Engineer: The target is a VOC domain-containing protein: MDVLSSRVLLRTADPVRSQAFYRDVLGLAVYREFGPPEHPGVVFFLGNGLLEVSGGGSTPPRGLALWVQVRDLAAEVARLAEAGVPVVEEPRRQPWGLLEAVLADPDGVQLVLVEVPADHPLRRDQR

The starting nanobody is: QLQLVESGGGLVQAGGSMRLSCAASGFSYGVAVGWHRQAPGKQRELVAKIWANYIKYDDSVKGRFTISRDNTKNTVYLQMNSLKVEDTAVYYCAATKAKRGKINHYWGQGTQVTVSS

Analyst: All structures and outcomes here are computed predictions, with no experimental check behind them.

Engineer: What happens with Ala32 to Ser in CDR1, together with Tyr54 to Ser in CDR2?

Analyst: This mutant is inferior by the score. Tyr54 rests against the target's Pro86 and Pro106 and hydrogen bonds to the backbone of its Asp105 and Gly108, whereas serine keeps only the Pro86 contact. Binder residue 32 just grazes target Ala83 and Gly84 either way, so the lost tyrosine is the likelier cause, though the pair cannot establish that.

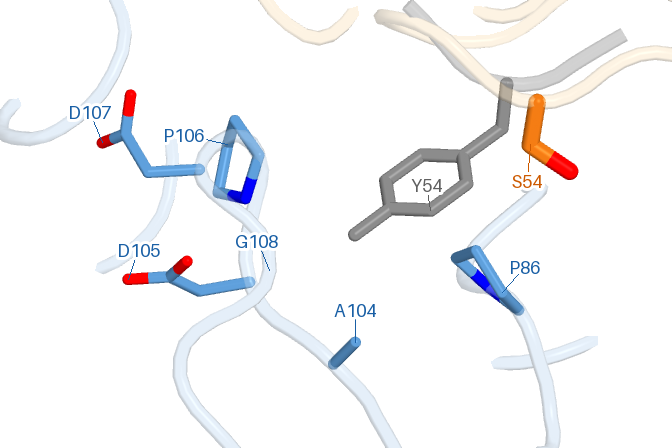
Tyr54 to Ser, with the old side chain gray, the new one orange, and target residues including Pro86 and Pro106 blue. Here and below, any dashes link polar atoms that lie close in one sampled model; the text counts only contacts that most of the models share.

Engineer: How about Gly30 to Leu in CDR1?

Analyst: It is about level by the score, so the parent sequence, the best design so far, keeps glycine. Gly30 only brushes target Val25 and Ala83, while leucine lies against target Arg17, Ala20, Phe21 and Pro106. The contacts do not explain why this added packing brings no gain.

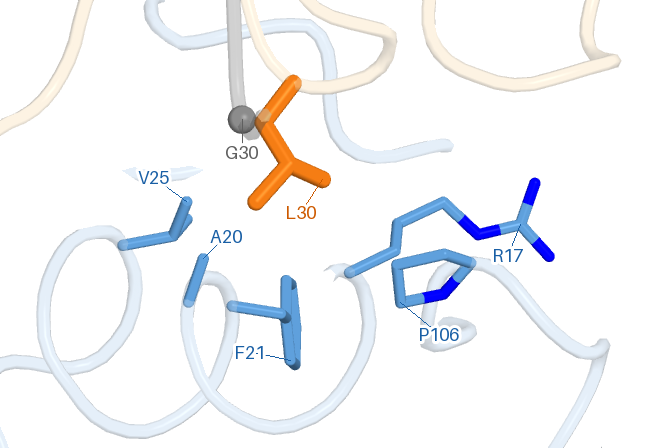
Gly30 to Leu beside target Arg17, Ala20, Phe21 and Pro106.

Engineer: And Ala98 to Tyr in CDR3?

Analyst: By the score, that is far inferior. Ala98 sits against target Val25, and with tyrosine the nanobody has no reliable predicted placement. There may be too little room against this helix for an aromatic ring.

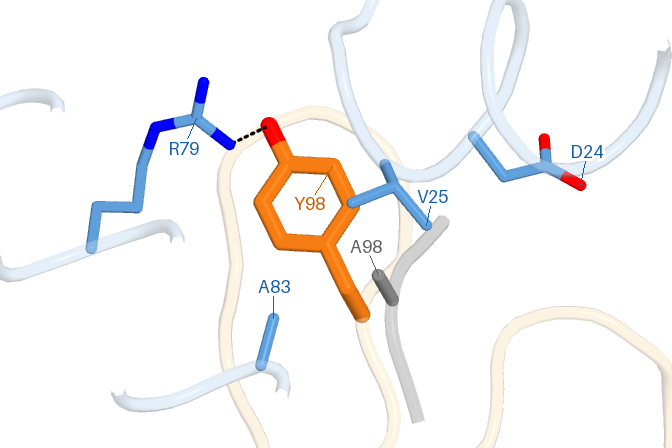
Ala98 to Tyr near target Asp24, Val25, Arg79 and Ala83.

Engineer: What about Lys99 to Arg with Ile103 to Arg, both in CDR3?

Analyst: The pair is far inferior by the score, and its pose is uncertain. Lys99 hardly meets target Asp24, but Ile103 lies along the target helix bearing Arg79, Glu82 and Ala83. Replacing that hydrophobic contact with a positive charge near Arg79 could be costly, although neither substitution is isolated.

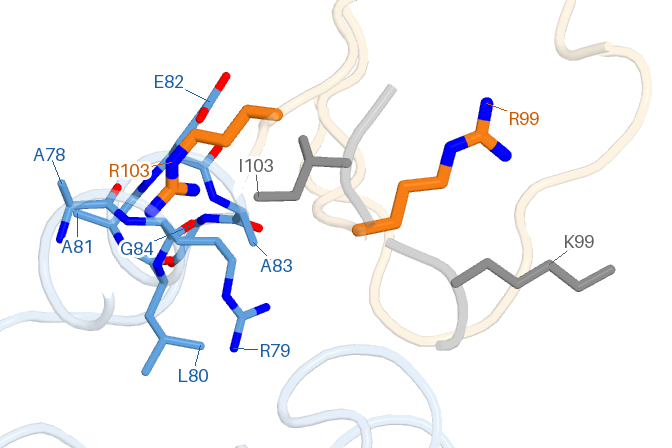
Ile103 to Arg and Lys99 to Arg, laid onto the parent's pose, with target Ala78 through Gly84.

Engineer: How does Tyr54 to Ile fare?

Analyst: It comes out far inferior by the score. Isoleucine still meets target Pro86 but gives up Pro106 and both backbone hydrogen bonds. Hydrophobic character alone seems a poor replacement for a long ring tipped with a hydroxyl.

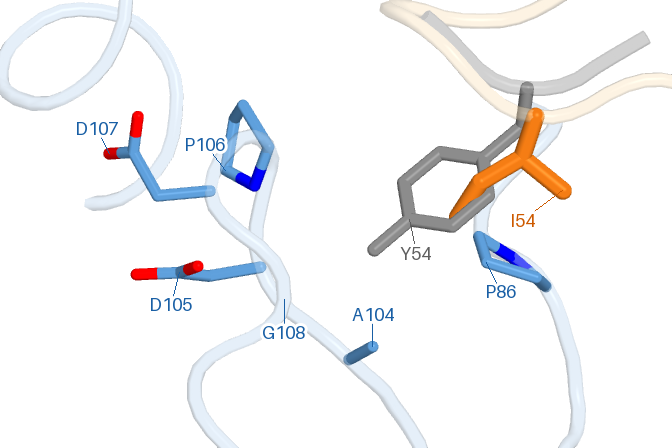
Tyr54 to Ile with target Pro86 and Ala104 through Gly108.

Engineer: What does Ala52 to Arg do in CDR2?

Analyst: The result is far inferior by the score. Ala52 fits against target Arg17 and Pro106, while the mutant cannot be placed with confidence. Arginine probably crowds this spot and brings like charge toward Arg17.

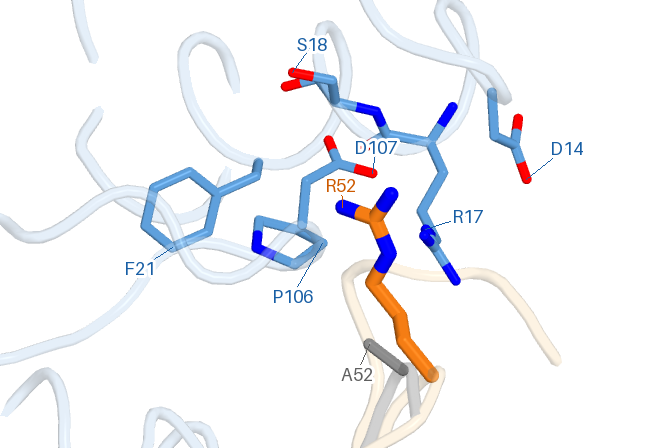
Ala52 to Arg, overlaid on the parent's pose, near target Arg17, Phe21 and Pro106.

Engineer: And Tyr54 to Trp?

Analyst: Tryptophan is inferior by the score. It contacts target Pro86 and Ala104, but loses Pro106 and the hydrogen bonds to Asp105 and Gly108. The larger ring system apparently cannot reproduce tyrosine's fit to this loop.

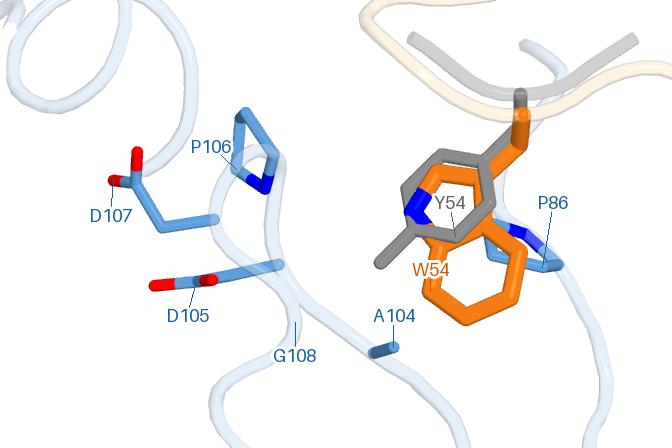
Tyr54 to Trp beside target Pro86, Ala104 and Pro106.

Engineer: What comes of Tyr29 to Val in CDR1 plus Ala98 to Asn?

Analyst: This mutant is far inferior by the score. In the parent sequence, Tyr29 leans on target Val16 and Arg17, and Ala98 on target Val25. The mutant has no dependable pose to compare. A larger residue at position 98 may again be troublesome, but the change at 29 could also contribute.

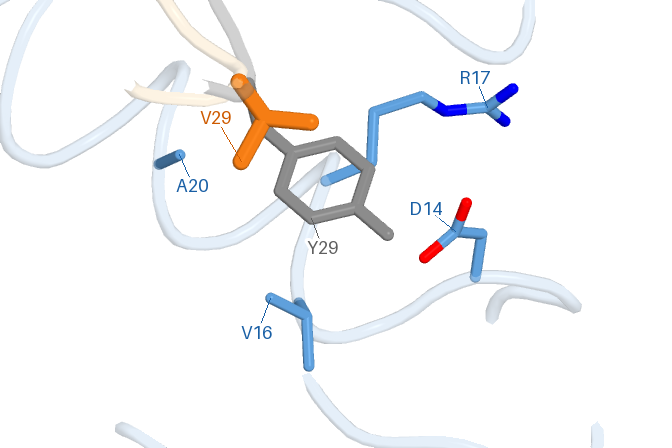
Tyr29 to Val near target Asp14, Val16, Arg17 and Ala20.

Engineer: What about Tyr54 to Ser alone?

Analyst: It is inferior by the score. Serine scarcely reaches target Pro86 and makes none of tyrosine's other contacts. This substitution is therefore enough to cause a decline without Ala32 to Ser.

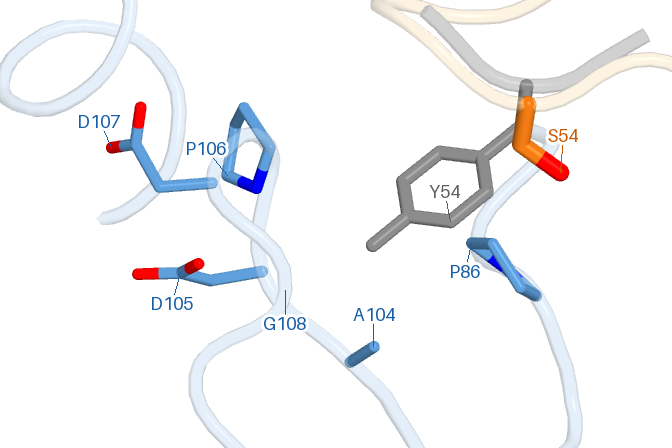
Tyr54 to Ser with target Pro86, Asp105, Pro106 and Gly108.

Engineer: How does Arg100 to Ala in CDR3 do alongside Ile103 to Arg?

Analyst: Together they are far inferior by the score, with no trustworthy placement. Arg100 hydrogen bonds to target Asp24 through its backbone, which alanine could in principle still do. Suspicion falls on losing Ile103's helix packing, as both mutants with Arg103 fare badly, but neither tests it alone.

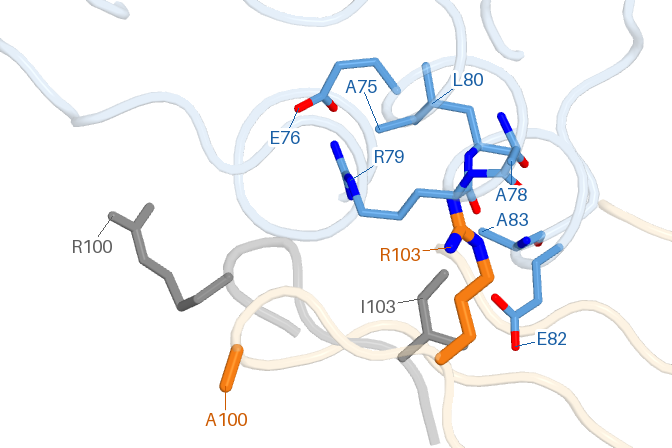
Ile103 to Arg and Arg100 to Ala, laid onto the parent's pose, with target Arg79, Glu82 and Ala83.

Engineer: And Ile103 to Leu?

Analyst: Leucine is superior by the score and enters the parent sequence. It touches the same target residues as isoleucine: Arg79, Glu82 and Ala83. Branching farther from the backbone may let it settle better on the helix, though the contacts show no difference.

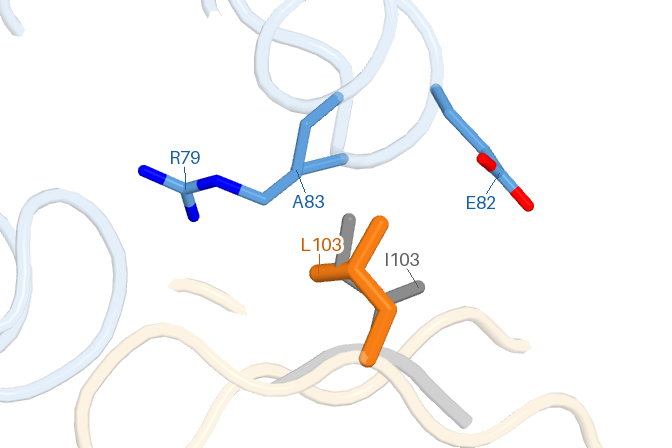
Ile103 to Leu beside target Arg79, Glu82 and Ala83.

Engineer: With Leu103 in place, what does Ala98 to Tyr do?

Analyst: It is again far inferior by the score. Alanine's contact with target Val25 gives way to an unresolved pose, supporting the idea that space here is tight.

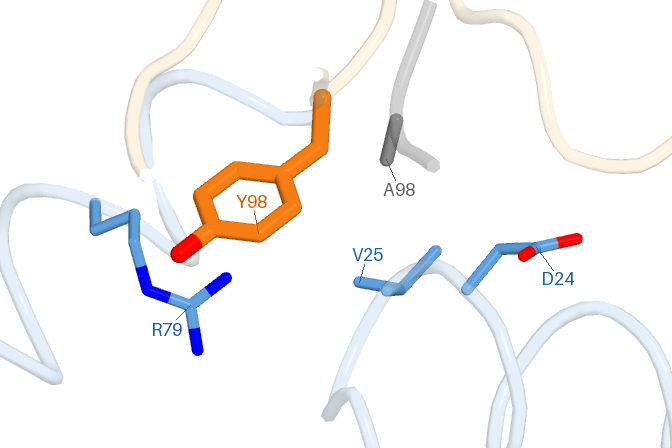
Ala98 to Tyr, overlaid on the parent's pose, near target Asp24, Val25 and Arg79.

Engineer: What about Thr96 to Phe in CDR3?

Analyst: By the score, phenylalanine is far inferior. Thr96 only skims target Glu82 and Ala83, and the mutant has no convincing placement. A light contact need not mean spare room, and the ring may crowd the helix or disturb CDR3.

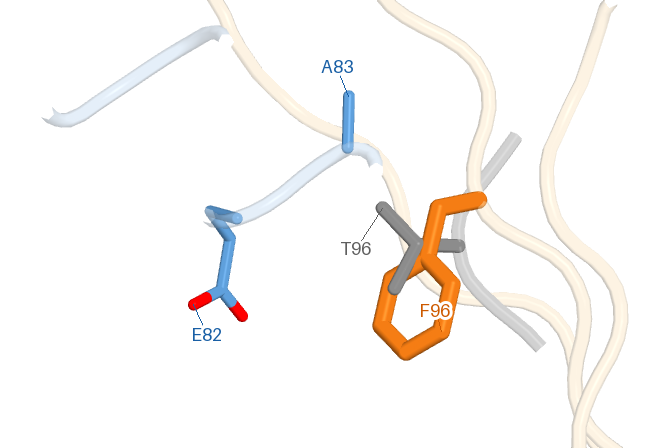
Thr96 to Phe with target Glu82 and Ala83.

Engineer: How does Trp51 to Ile in CDR2 turn out?

Analyst: That mutant is far inferior by the score. Trp51 spans target Phe21, Gly84, Val85, Pro86, Asp105 and Pro106, and with isoleucine the pose becomes uncertain. The smaller side chain presumably cannot cover this broad, largely nonpolar patch.

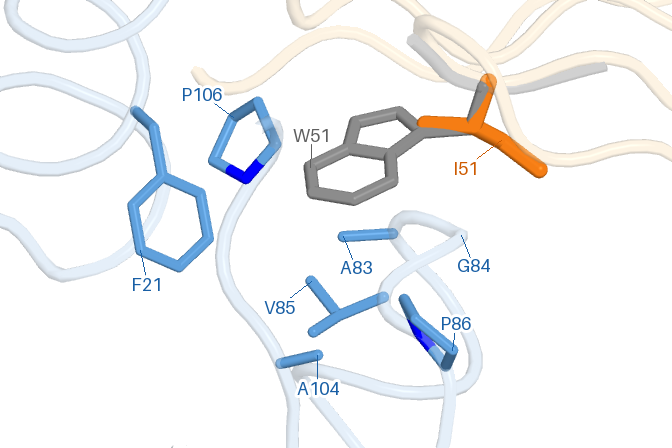
Trp51 to Ile, laid onto the parent's pose, near target Phe21, Val85, Pro86 and Pro106.

Engineer: And Tyr29 to Asp with Thr96 to Val?

Analyst: The combination is superior by the score, and both join the parent sequence. Asp29 keeps contact with the target's positively charged Arg17, loses Val16, and sits near the like charge of target Asp14. Val96, similar in size to threonine but nonpolar, still only grazes target Glu82 and Ala83. These mixed changes do not reveal which substitution helps.

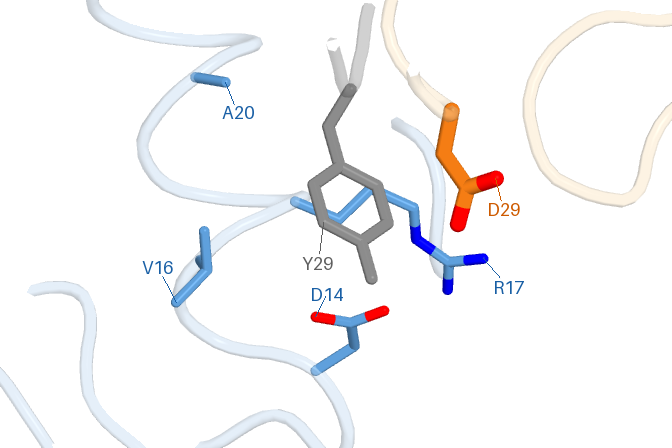
Tyr29 to Asp beside target Asp14, Val16, Arg17 and Ala20.

Engineer: What does Tyr54 to Val give?

Analyst: Valine is inferior by the score. It retains only the contact with target Pro86. Like serine, isoleucine and tryptophan, it loses Pro106 and the backbone hydrogen bonds, suggesting a shared cause, although isoleucine's larger drop remains unexplained.

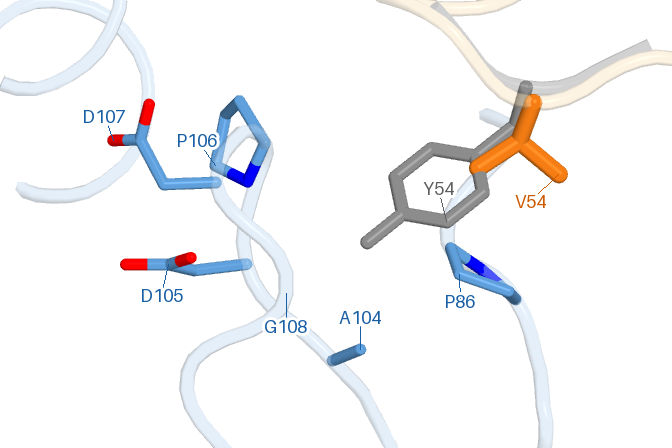
Tyr54 to Val with target Pro86 and Ala104 through Gly108.

Engineer: How does Gly30 to Leu fare in the current parent sequence?

Analyst: Here it is superior by the score and is carried forward. Glycine has no consistent target contact, while leucine nestles against target Arg17, Ala20, Phe21 and Pro106. Binder Trp51 gains a hydrogen bond to the backbone of target Ala83, binder Asp29 is no longer close to target Asp14, and binder Ala52 loses contact with target Arg17. Since the same leucine contacts bring no gain in the starting design, the benefit probably depends on the substitutions accepted since.

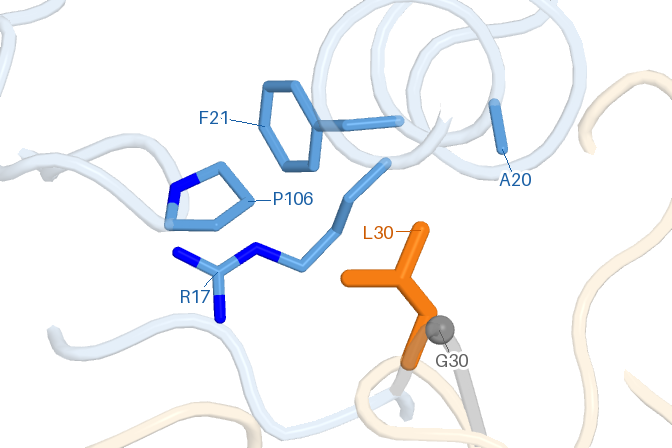
Gly30 to Leu among target Arg17, Ala20, Phe21 and Pro106.

Engineer: What about Leu30 to Phe with Leu103 to Ile?

Analyst: This pair is far inferior by the score. Phe30 makes no stable target contact, and Ile103 keeps target Arg79 and Ala83 but misses Glu82. Binder Asp29 loses its packing and salt bridge with target Arg17, and Trp51 loses its bond to target Ala83. New contacts form, from binder Ala52 and Asn53 to Arg17 and from binder Val96 to Ala83, but apparently do not compensate. The ring may be too bulky for leucine's niche, though the reversal at 103 could share the blame.

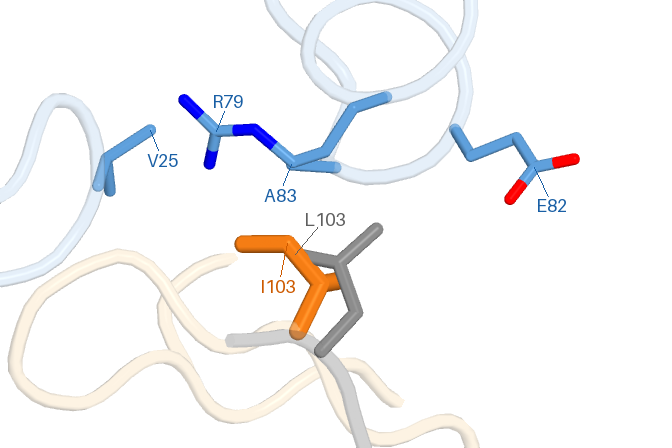
Leu103 to Ile near target Val25, Arg79, Glu82 and Ala83.

Engineer: Which design is best overall?

Analyst: The one carrying Tyr29 to Asp, Gly30 to Leu, Thr96 to Val and Ile103 to Leu. It is far superior to the start by the score, with a confidently predicted interface: QLQLVESGGGLVQAGGSMRLSCAASGFSDLVAVGWHRQAPGKQRELVAKIWANYIKYDDSVKGRFTISRDNTKNTVYLQMNSLKVEDTAVYYCAAVKAKRGKLNHYWGQGTQVTVSS

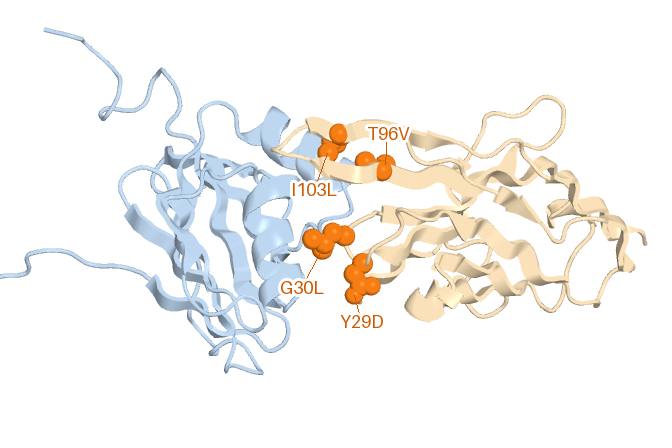
The whole final complex, with the target pale blue, the binder pale orange and side chains that differ from the start as orange spheres.

Engineer: What does this target want from a binder?

Analyst: The predictions favor two aromatic anchors in CDR2: Trp51 across the target patch around Phe21, Pro86 and Pro106, and Tyr54 combining proline packing with hydrogen bonds to the target's loop backbone. They favor leucine at binder position 103, along the target's Arg79 to Ala83 helix. Leucine also suits position 30, beside target Phe21, when Asp29, Val96 and Leu103 are present.

Polar contacts complete the modelled interface. Binder Asp29 pairs with target Arg17, the backbone of binder Arg100 and Gly101 bonds to target Asp24, and binder His105 bonds to target Glu82, though their individual value is untested.

The predictions also favor keeping binder positions 52 and 98 small and 96 compact. They argue against replacing either anchor, against aromatic rings at 96 or 98 and arginine at 52, and, less certainly, against arginine at 103 or phenylalanine at 30.